# Interface mutations in a minibinder against a *Campylobacter lari* sugar transferase

The target was a sugar transferase from *Campylobacter lari*.

Target sequence: MKKSFENEIRRLNDICKKYNRIGIYGAGVQAHTLINHLSYDDLLKINYAFEINEDKIGEYMLNSDILISYPKQEILKDLDCLIMAIPSHEEYAYENELLPLIKKFQFQGDIVKTAKGIEYLIF

Starting binder sequence: MTEFERRFERVLRRLEGHPVFVVFAKIDYAVRVNAARGRPVGQTFKELVRELYEFVSDRFDLSDEVVRILEEALR

Modelled complex:
């Protein structure tokens, strides 16, 4: 059975209501699509989208003022949540890309995975 | 405006009434907003639509008609 898109959006809006300053890890079509379906009030809580390669850094997420940035300590310290928006291999990306950055920069917020349903990680 | 962008207006009309319509319509609108604001996009609109087709294939039961419409558009 395929994922329910409406359920993903509803759960994502619910997550956004719990936090104040959210970053999206990933700036591909999945990230664009998910944020374009959020409520306006929840979209306003998203301050950054993150990429680790340089191809998209400095551009904006479509139809938004959300800057695509490298995940720097100065930015991460002000966020209370990171939402992963990676289309495939989310667990690999978490273990090999995001987790090292979290440890390096001592990120204190919550991490939410989305690929197999909404999952909270507490640090 | 590119030829694919002009053709895609027709594709959207053919997708009306199918559940995936709103997903493709919102990305089309978002690209137009960015263009109106003069913001660079490093990825072509056709590439975005191709990736979006892959995304919706995991989330929707696509009818043979929807598949034919999108495959034809992306050829």
């Amino acid at each position: 059975m395929k994922k329910s898109f409406e359920n993903e959006i509803r759960r994502l809006n619910d997550i956004c209501k719990k936090y104040n300053r959210i970053g999206i890890y990933g700036a591909g079509v999945q990230a664009h699509t998910l944020i374009n379906h959020l409520s306006y009030d929840d979209l306003l809580k998203i301050n950054y989208a993150f990429e680790i390669n340089e191809d998209k850094i400095g551009e904006y997420m479509l139809n938004s003022d959300i800057l695509i940035s490298y995940p720097k300590q100065e930015i991460l310290k002000d966020l209370d949540c990171l939402i992963m928006a990676i289309p495939s291999h989310e667990e690999y990306a978490y273990e090999n890309e995001l987790l090292p950055l979290i440890k390096k920069f001592q990120f204190q917020g919550d991490i939410v995975k989305t690929a197999k349903g909404i999952e909270y990680l507490i640090f | 405006m590119t030829e694919f962008e002009r053709r895609f207006e027709r594709v959207l009309r053919r997708l009306e009434g199918h559940p995936v319509f709103v997903v493709f319509a919102k990305i089309d609108y978002a690209v137009r907003v960015n263009a109106a604001r003069g913001r660079p996009v490093g990825q072509t609109f056709k590439e975005l639509v191709r990736e979006l087709y892959e995304f919706v294939s995991d989330r929707f039961d696509l009818s043979d008609e929807v598949v034919r419409i999108l495959e034809e558009a992306l050829r």

Nothing was measured experimentally; all structures and effects on binding are computed predictions.

## Binder helix 3 and the end of helix 2

Trial 1 introduced E51D into the starting design, the initial template, shortening a helix 3 glutamate that lay against target V29. With E51D in place, predicted binding fell, and the mutation was dropped. D51 still reached V29, but binder I27 and V31 lost contact with target L62, and binder G42 lost its backbone hydrogen bond to target E59. The cost may therefore have arisen away from the mutated site.

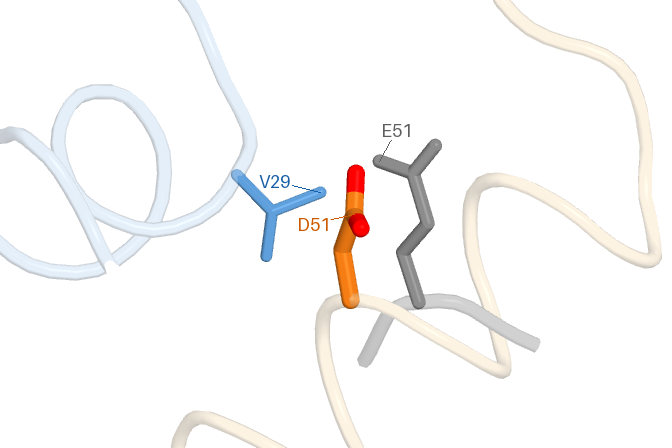
E51D beside target V29, with the old side chain in gray, the new one in orange and the target residue in blue. Dashes in these pictures mark polar contacts in a single prediction; the discussion ignores those that don't recur across predictions.

Trial 2 tested N34K in helix 2, where the asparagine touched target L62 and hydrogen-bonded to the backbone of target N63. The variant's computed affinity came out far behind the template's. The lysine could not be placed reliably. A long, charged side chain probably cannot reproduce a backbone hydrogen bond suited to the reach of a short amide.

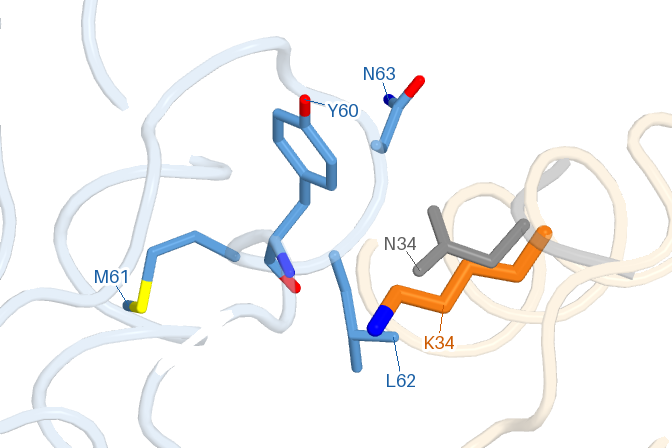
N34K, with the variant laid onto the earlier design's pose, near target Y60, M61, L62 and N63.

## Around target F5 and the V29–H37 stretch

Trial 3 combined Q43F/F55M. Binder Q43, in the loop between helices 2 and 3, had no consistent target partner, while F55 in helix 3 rested against target F5, Q30 and T33. In the predictions, the double mutant looked like a large improvement, and it became the template. F43 lay against target G28, V29, H32 and K56, and M55 kept Q30 and T33 while exchanging F5 for target L34. The new ring plausibly buried surface that glutamine had left open, and flexible methionine may have fitted the target helix more closely, but their contributions were not separated.

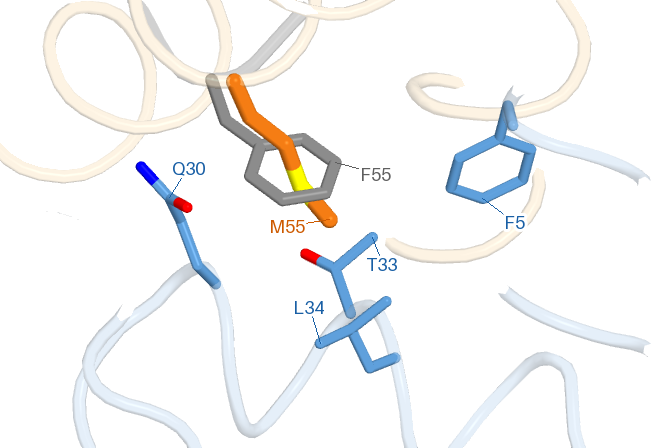
F55M with target F5, Q30, T33 and L34.

Trial 4 made V22D/M55F. Binder V22 in helix 2 only grazed target H37, and M55 contacted target Q30, T33 and L34. Binding was predicted to weaken relative to the template, which was retained. D22 remained marginal to the interface, and F55 reached target F5 as well as the methionine's partners, while binder I27 lost target L62. Either a carboxylate near the interface or the rigid ring could have been responsible.

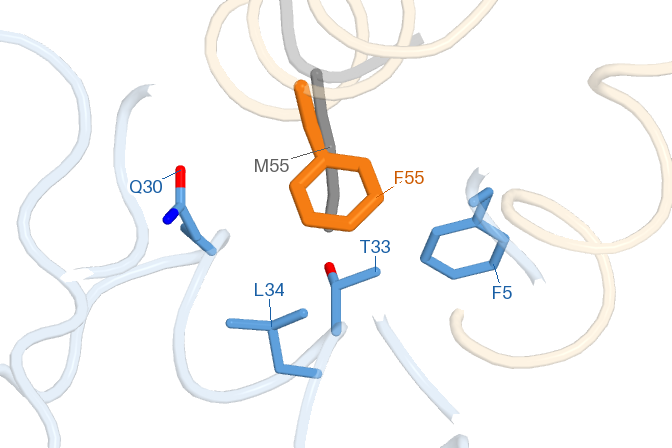
M55F with target F5, Q30, T33 and L34.

Trial 5 tested F60W, enlarging a residue just past helix 3 that leaned on target F5. With F60W in place, modelled binding rose, and this variant became the template. W60 kept the same partner, while binder R59 gained contact with target K3 and binder L52 lost target T33. The broader indole ring probably covered F5 more fully.

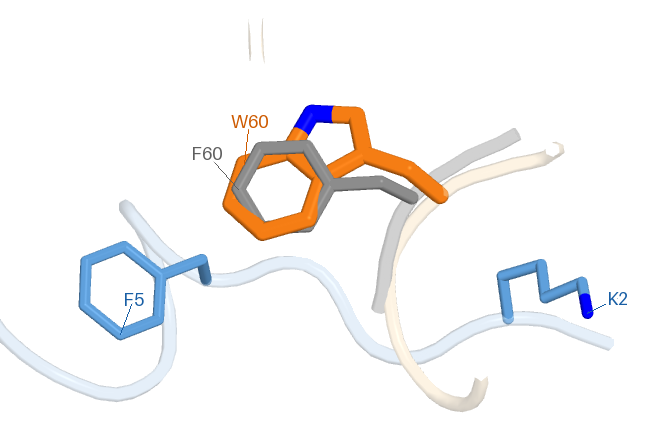
F60W beside target K2 and F5.

## The loop between helices 2 and 3 and its surroundings

Trial 6 changed the loop with P40F/F43Y. Binder P40 touched target E59, and F43 sat against target G28, V29, H32 and K56. Set against the template, the variant came out far behind in predicted affinity. F40 still met E59. Y43 kept V29 and hydrogen-bonded to K56, but no longer lay against G28 or H32. Accommodating the hydroxyl may have displaced the ring, or removing proline may have loosened the loop.

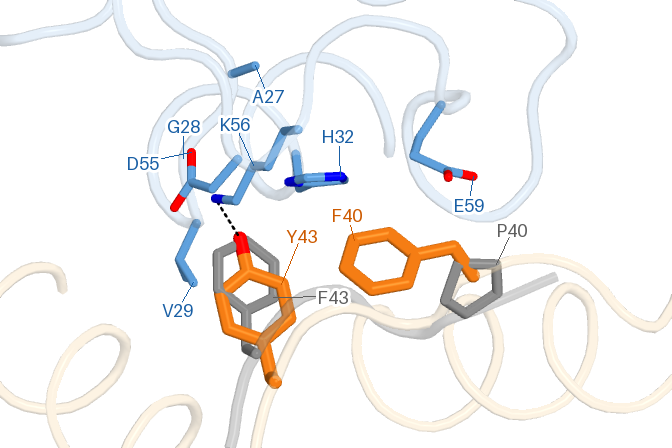
P40F/F43Y with target A27, G28, V29, H32, D55, K56 and E59.

Trial 7 applied F43E, replacing the ring beside target V29 and H32 with an acid. The mutant looked like a large step backward in modelled binding. E43 formed a backbone hydrogen bond to target E59 but sat close to target D55, another negative charge. The binder shifted, separating its V23 from target F5 and its K26 from target N36 and H37. Lost nonpolar packing, perhaps compounded by repulsion, was the likely cause.

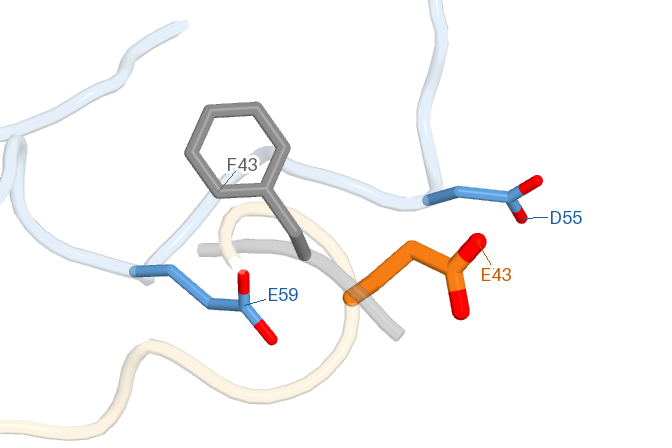
F43E, with the old binder laid onto the new pose, near target D55 and E59.

Trial 8 repeated E51D on the current template, where the glutamate still adjoined target V29. This time binding was predicted to be essentially unchanged, and the mutation was not adopted. D51 kept V29, and binder M55 gained target F5. The contact losses of trial 1 did not recur, suggesting that the effect of shortening this side chain depended on the surrounding interface.

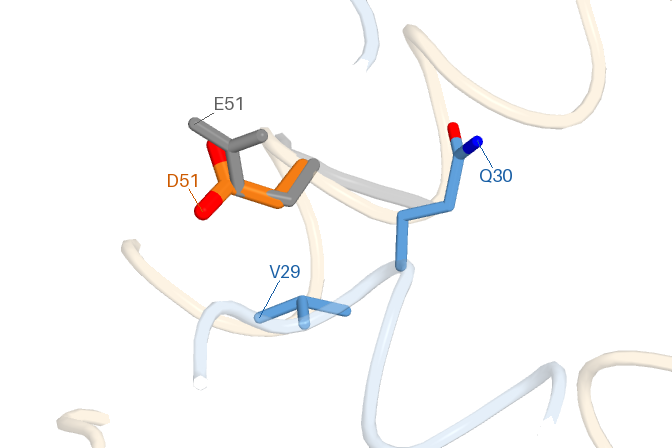
E51D beside target V29 and Q30.

Trial 9 tested F43R, placing a positive charge where the ring met target G28, V29, H32 and K56. With arginine there, computed binding fell sharply. No dependable pose emerged, so its contacts could not be read. Since both charges fared badly at this position, loss of the hydrophobic ring was a simpler explanation than the sign of the charge.

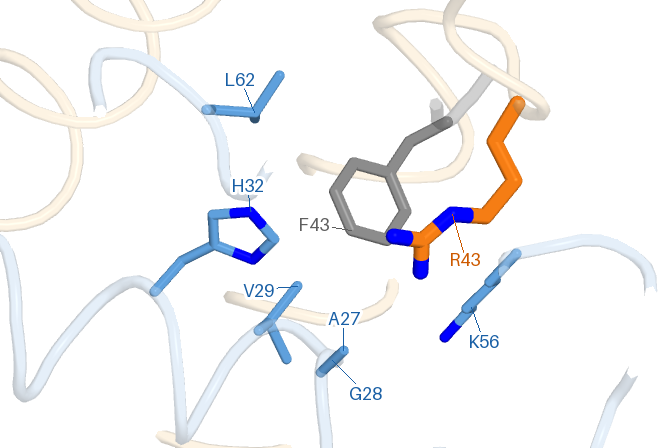
F43R with target A27, G28, V29, H32, K56 and L62.

Trial 10 made R37Y at the end of helix 2, where the arginine only brushed target N63, S64 and D65. The variant's predicted affinity came out far below the template's. Y37 found no lasting partner, and neighbouring binder R39 lost its salt bridge to D65. Binder I27 and L48 also lost target T33 and V29, respectively. R37, which had itself paired with D65 in the starting design, may have contributed electrostatic attraction despite making little direct contact.

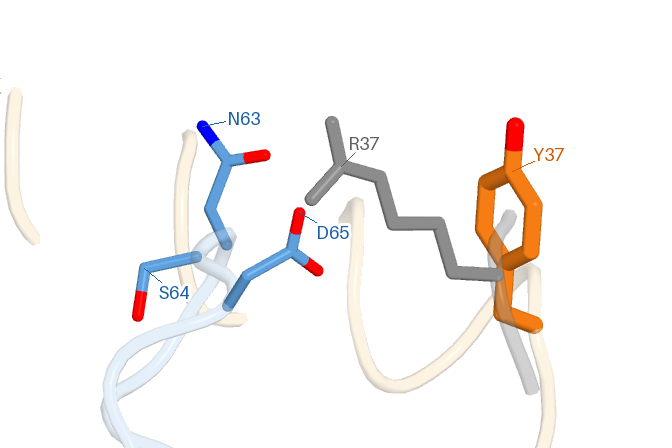
R37Y near target N63, S64 and D65.

## The helix faces and adjoining loops

Trial 11 introduced M55R where the methionine nestled against target Q30, T33 and L34. In the prediction, the mutant looked like a major setback. The placement of R55 was too uncertain to assign contacts. A charged guanidinium group would probably be costly to bury against this uncharged patch.

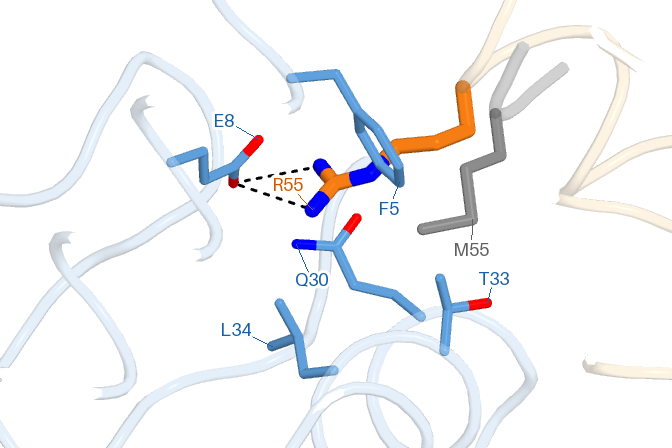
M55R with target F5, E8, Q30, T33 and L34.

Trial 12 paired K26R/G42P. Binder K26 in helix 2 lay along target N36 and H37, and loop residue G42 made a backbone hydrogen bond to target K56. Predicted binding was about the same as the template's, and neither mutation was kept. R26 retained both partners and added a hydrogen bond to the N36 backbone. P42 touched target H32 and L62 instead of bonding to K56, while binder F43 traded target G28 for L62. Gains and losses may have cancelled.

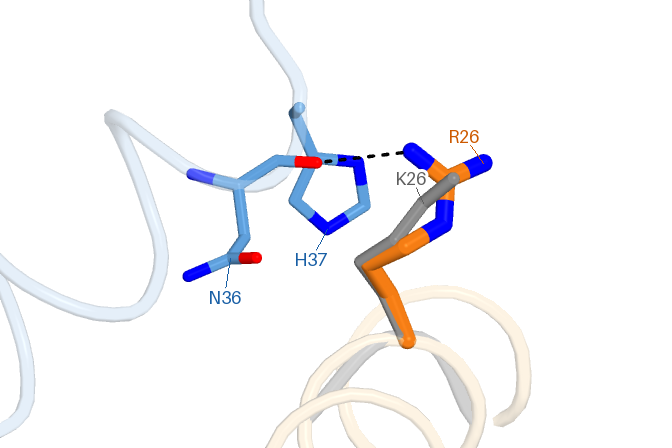
K26R beside target N36 and H37.

Trial 13 combined V31L/M55S. Binder V31 in helix 2 had only glancing contact with target L62, whereas M55 bore on target Q30, T33 and L34. With both mutations in place, predicted binding fell steeply. Neither new residue could be positioned with confidence. Serine was probably too small and polar to replace methionine, although crowding by the larger leucine could not be excluded.

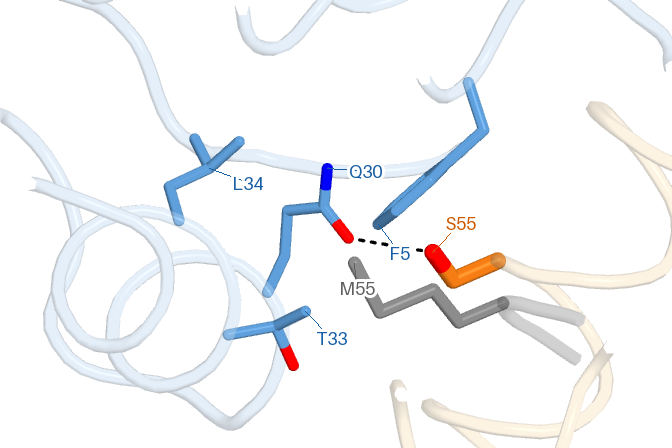
M55S with target F5, Q30, T33 and L34.

Trial 14 tested E54T at a helix 3 position that skimmed target Q30 and S88. The variant's computed affinity came out about even with the template's, and E54 was retained. T54 kept only a faint contact with Q30, consistent with a peripheral position that contributed little with either side chain.

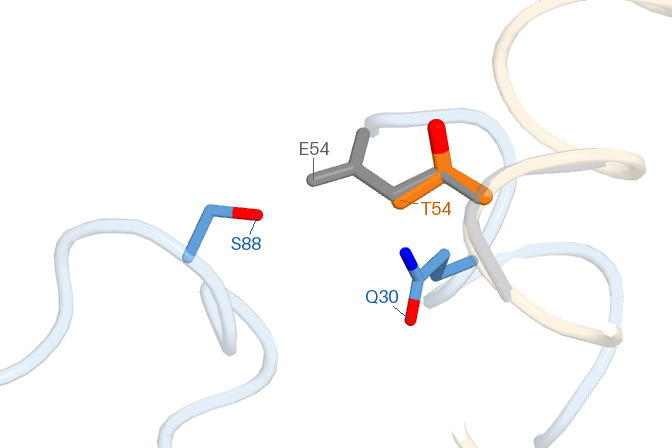
E54T near target Q30 and S88.

Trial 15 made V22D/W60F, altering the valine at the fringe of target H37 and the tryptophan resting on target F5. The mutant looked like a step backward in predicted binding. D22 still scarcely reached H37. F60 touched target M1, K2 and F5, but binder S57 and D58 lost their backbone hydrogen bonds to target K2 and K3, respectively. The decline agreed with the preference for tryptophan in trial 5, though V22D, also present in trial 4, may have contributed.

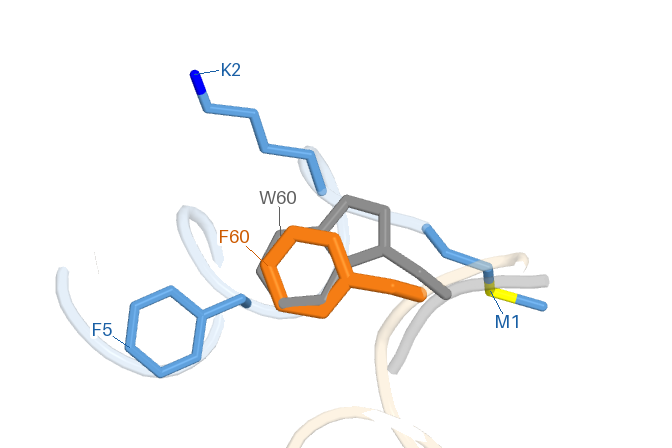
W60F with target M1, K2 and F5.

Trial 16 tested P40Y/E51T, at binder positions touching target E59 and V29, respectively. Binding was predicted to weaken greatly relative to the template. Y40 kept E59, T51 reached target Q30 as well as V29, and binder F43 exchanged target G28 for L62. That exchange had carried no net penalty in trial 12, so the contacts did not readily explain the loss. As in trial 6, replacing proline may have unsettled the loop, but position 40 was never changed alone.

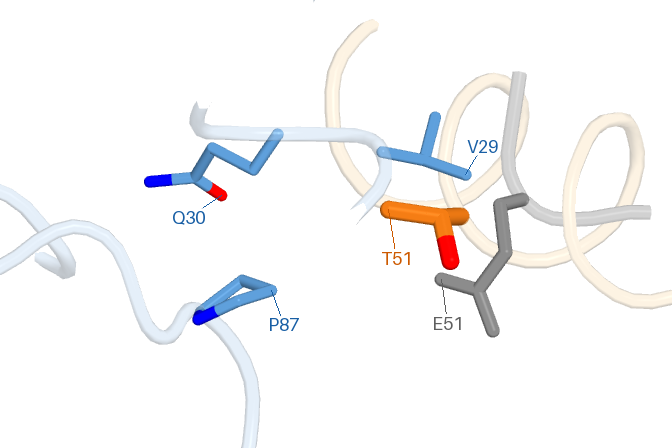
E51T with target V29, Q30 and P87.

## The interface as a whole

The best design was the template from trial 5, carrying Q43F/F55M/F60W. It was predicted to bind far better than the starting design, and its interface was modelled with confidence.

Final binder sequence: MTEFERRFERVLRRLEGHPVFVVFAKIDYAVRVNAARGRPVGFTFKELVRELYEMVSDRWDLSDEVVRILEEALR

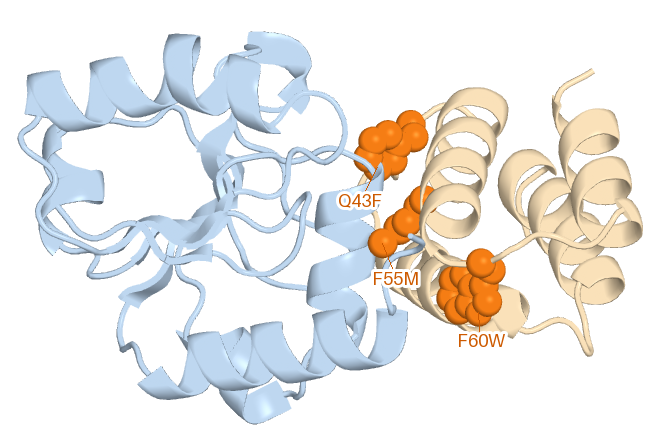
The final complex, with the target in pale blue, the binder in pale orange and the side chains changed by Q43F/F55M/F60W as orange spheres.

The predictions favored a binder with three hydrophobic anchors: phenylalanine at position 43 against target G28, V29, H32 and K56; a sizeable nonpolar side chain such as methionine at 55 against target Q30, T33 and L34; and tryptophan at 60 over target F5. Only the tryptophan's gain was isolated by a single mutation. Along the target's L62–D65 loop, they favored retaining binder N34 for its backbone hydrogen bond and R37 near the salt bridge between binder R39 and target D65.

The predictions disfavored either charge at binder position 43, arginine at 55, lysine at 34 and tyrosine at 37. Aromatics at 40, aspartate at 22, tyrosine at 43 and serine at 55 were also suspect, though tested only alongside other mutations. E54T and K26R/G42P were tolerated without predicted benefit, and E51D was neutral at best.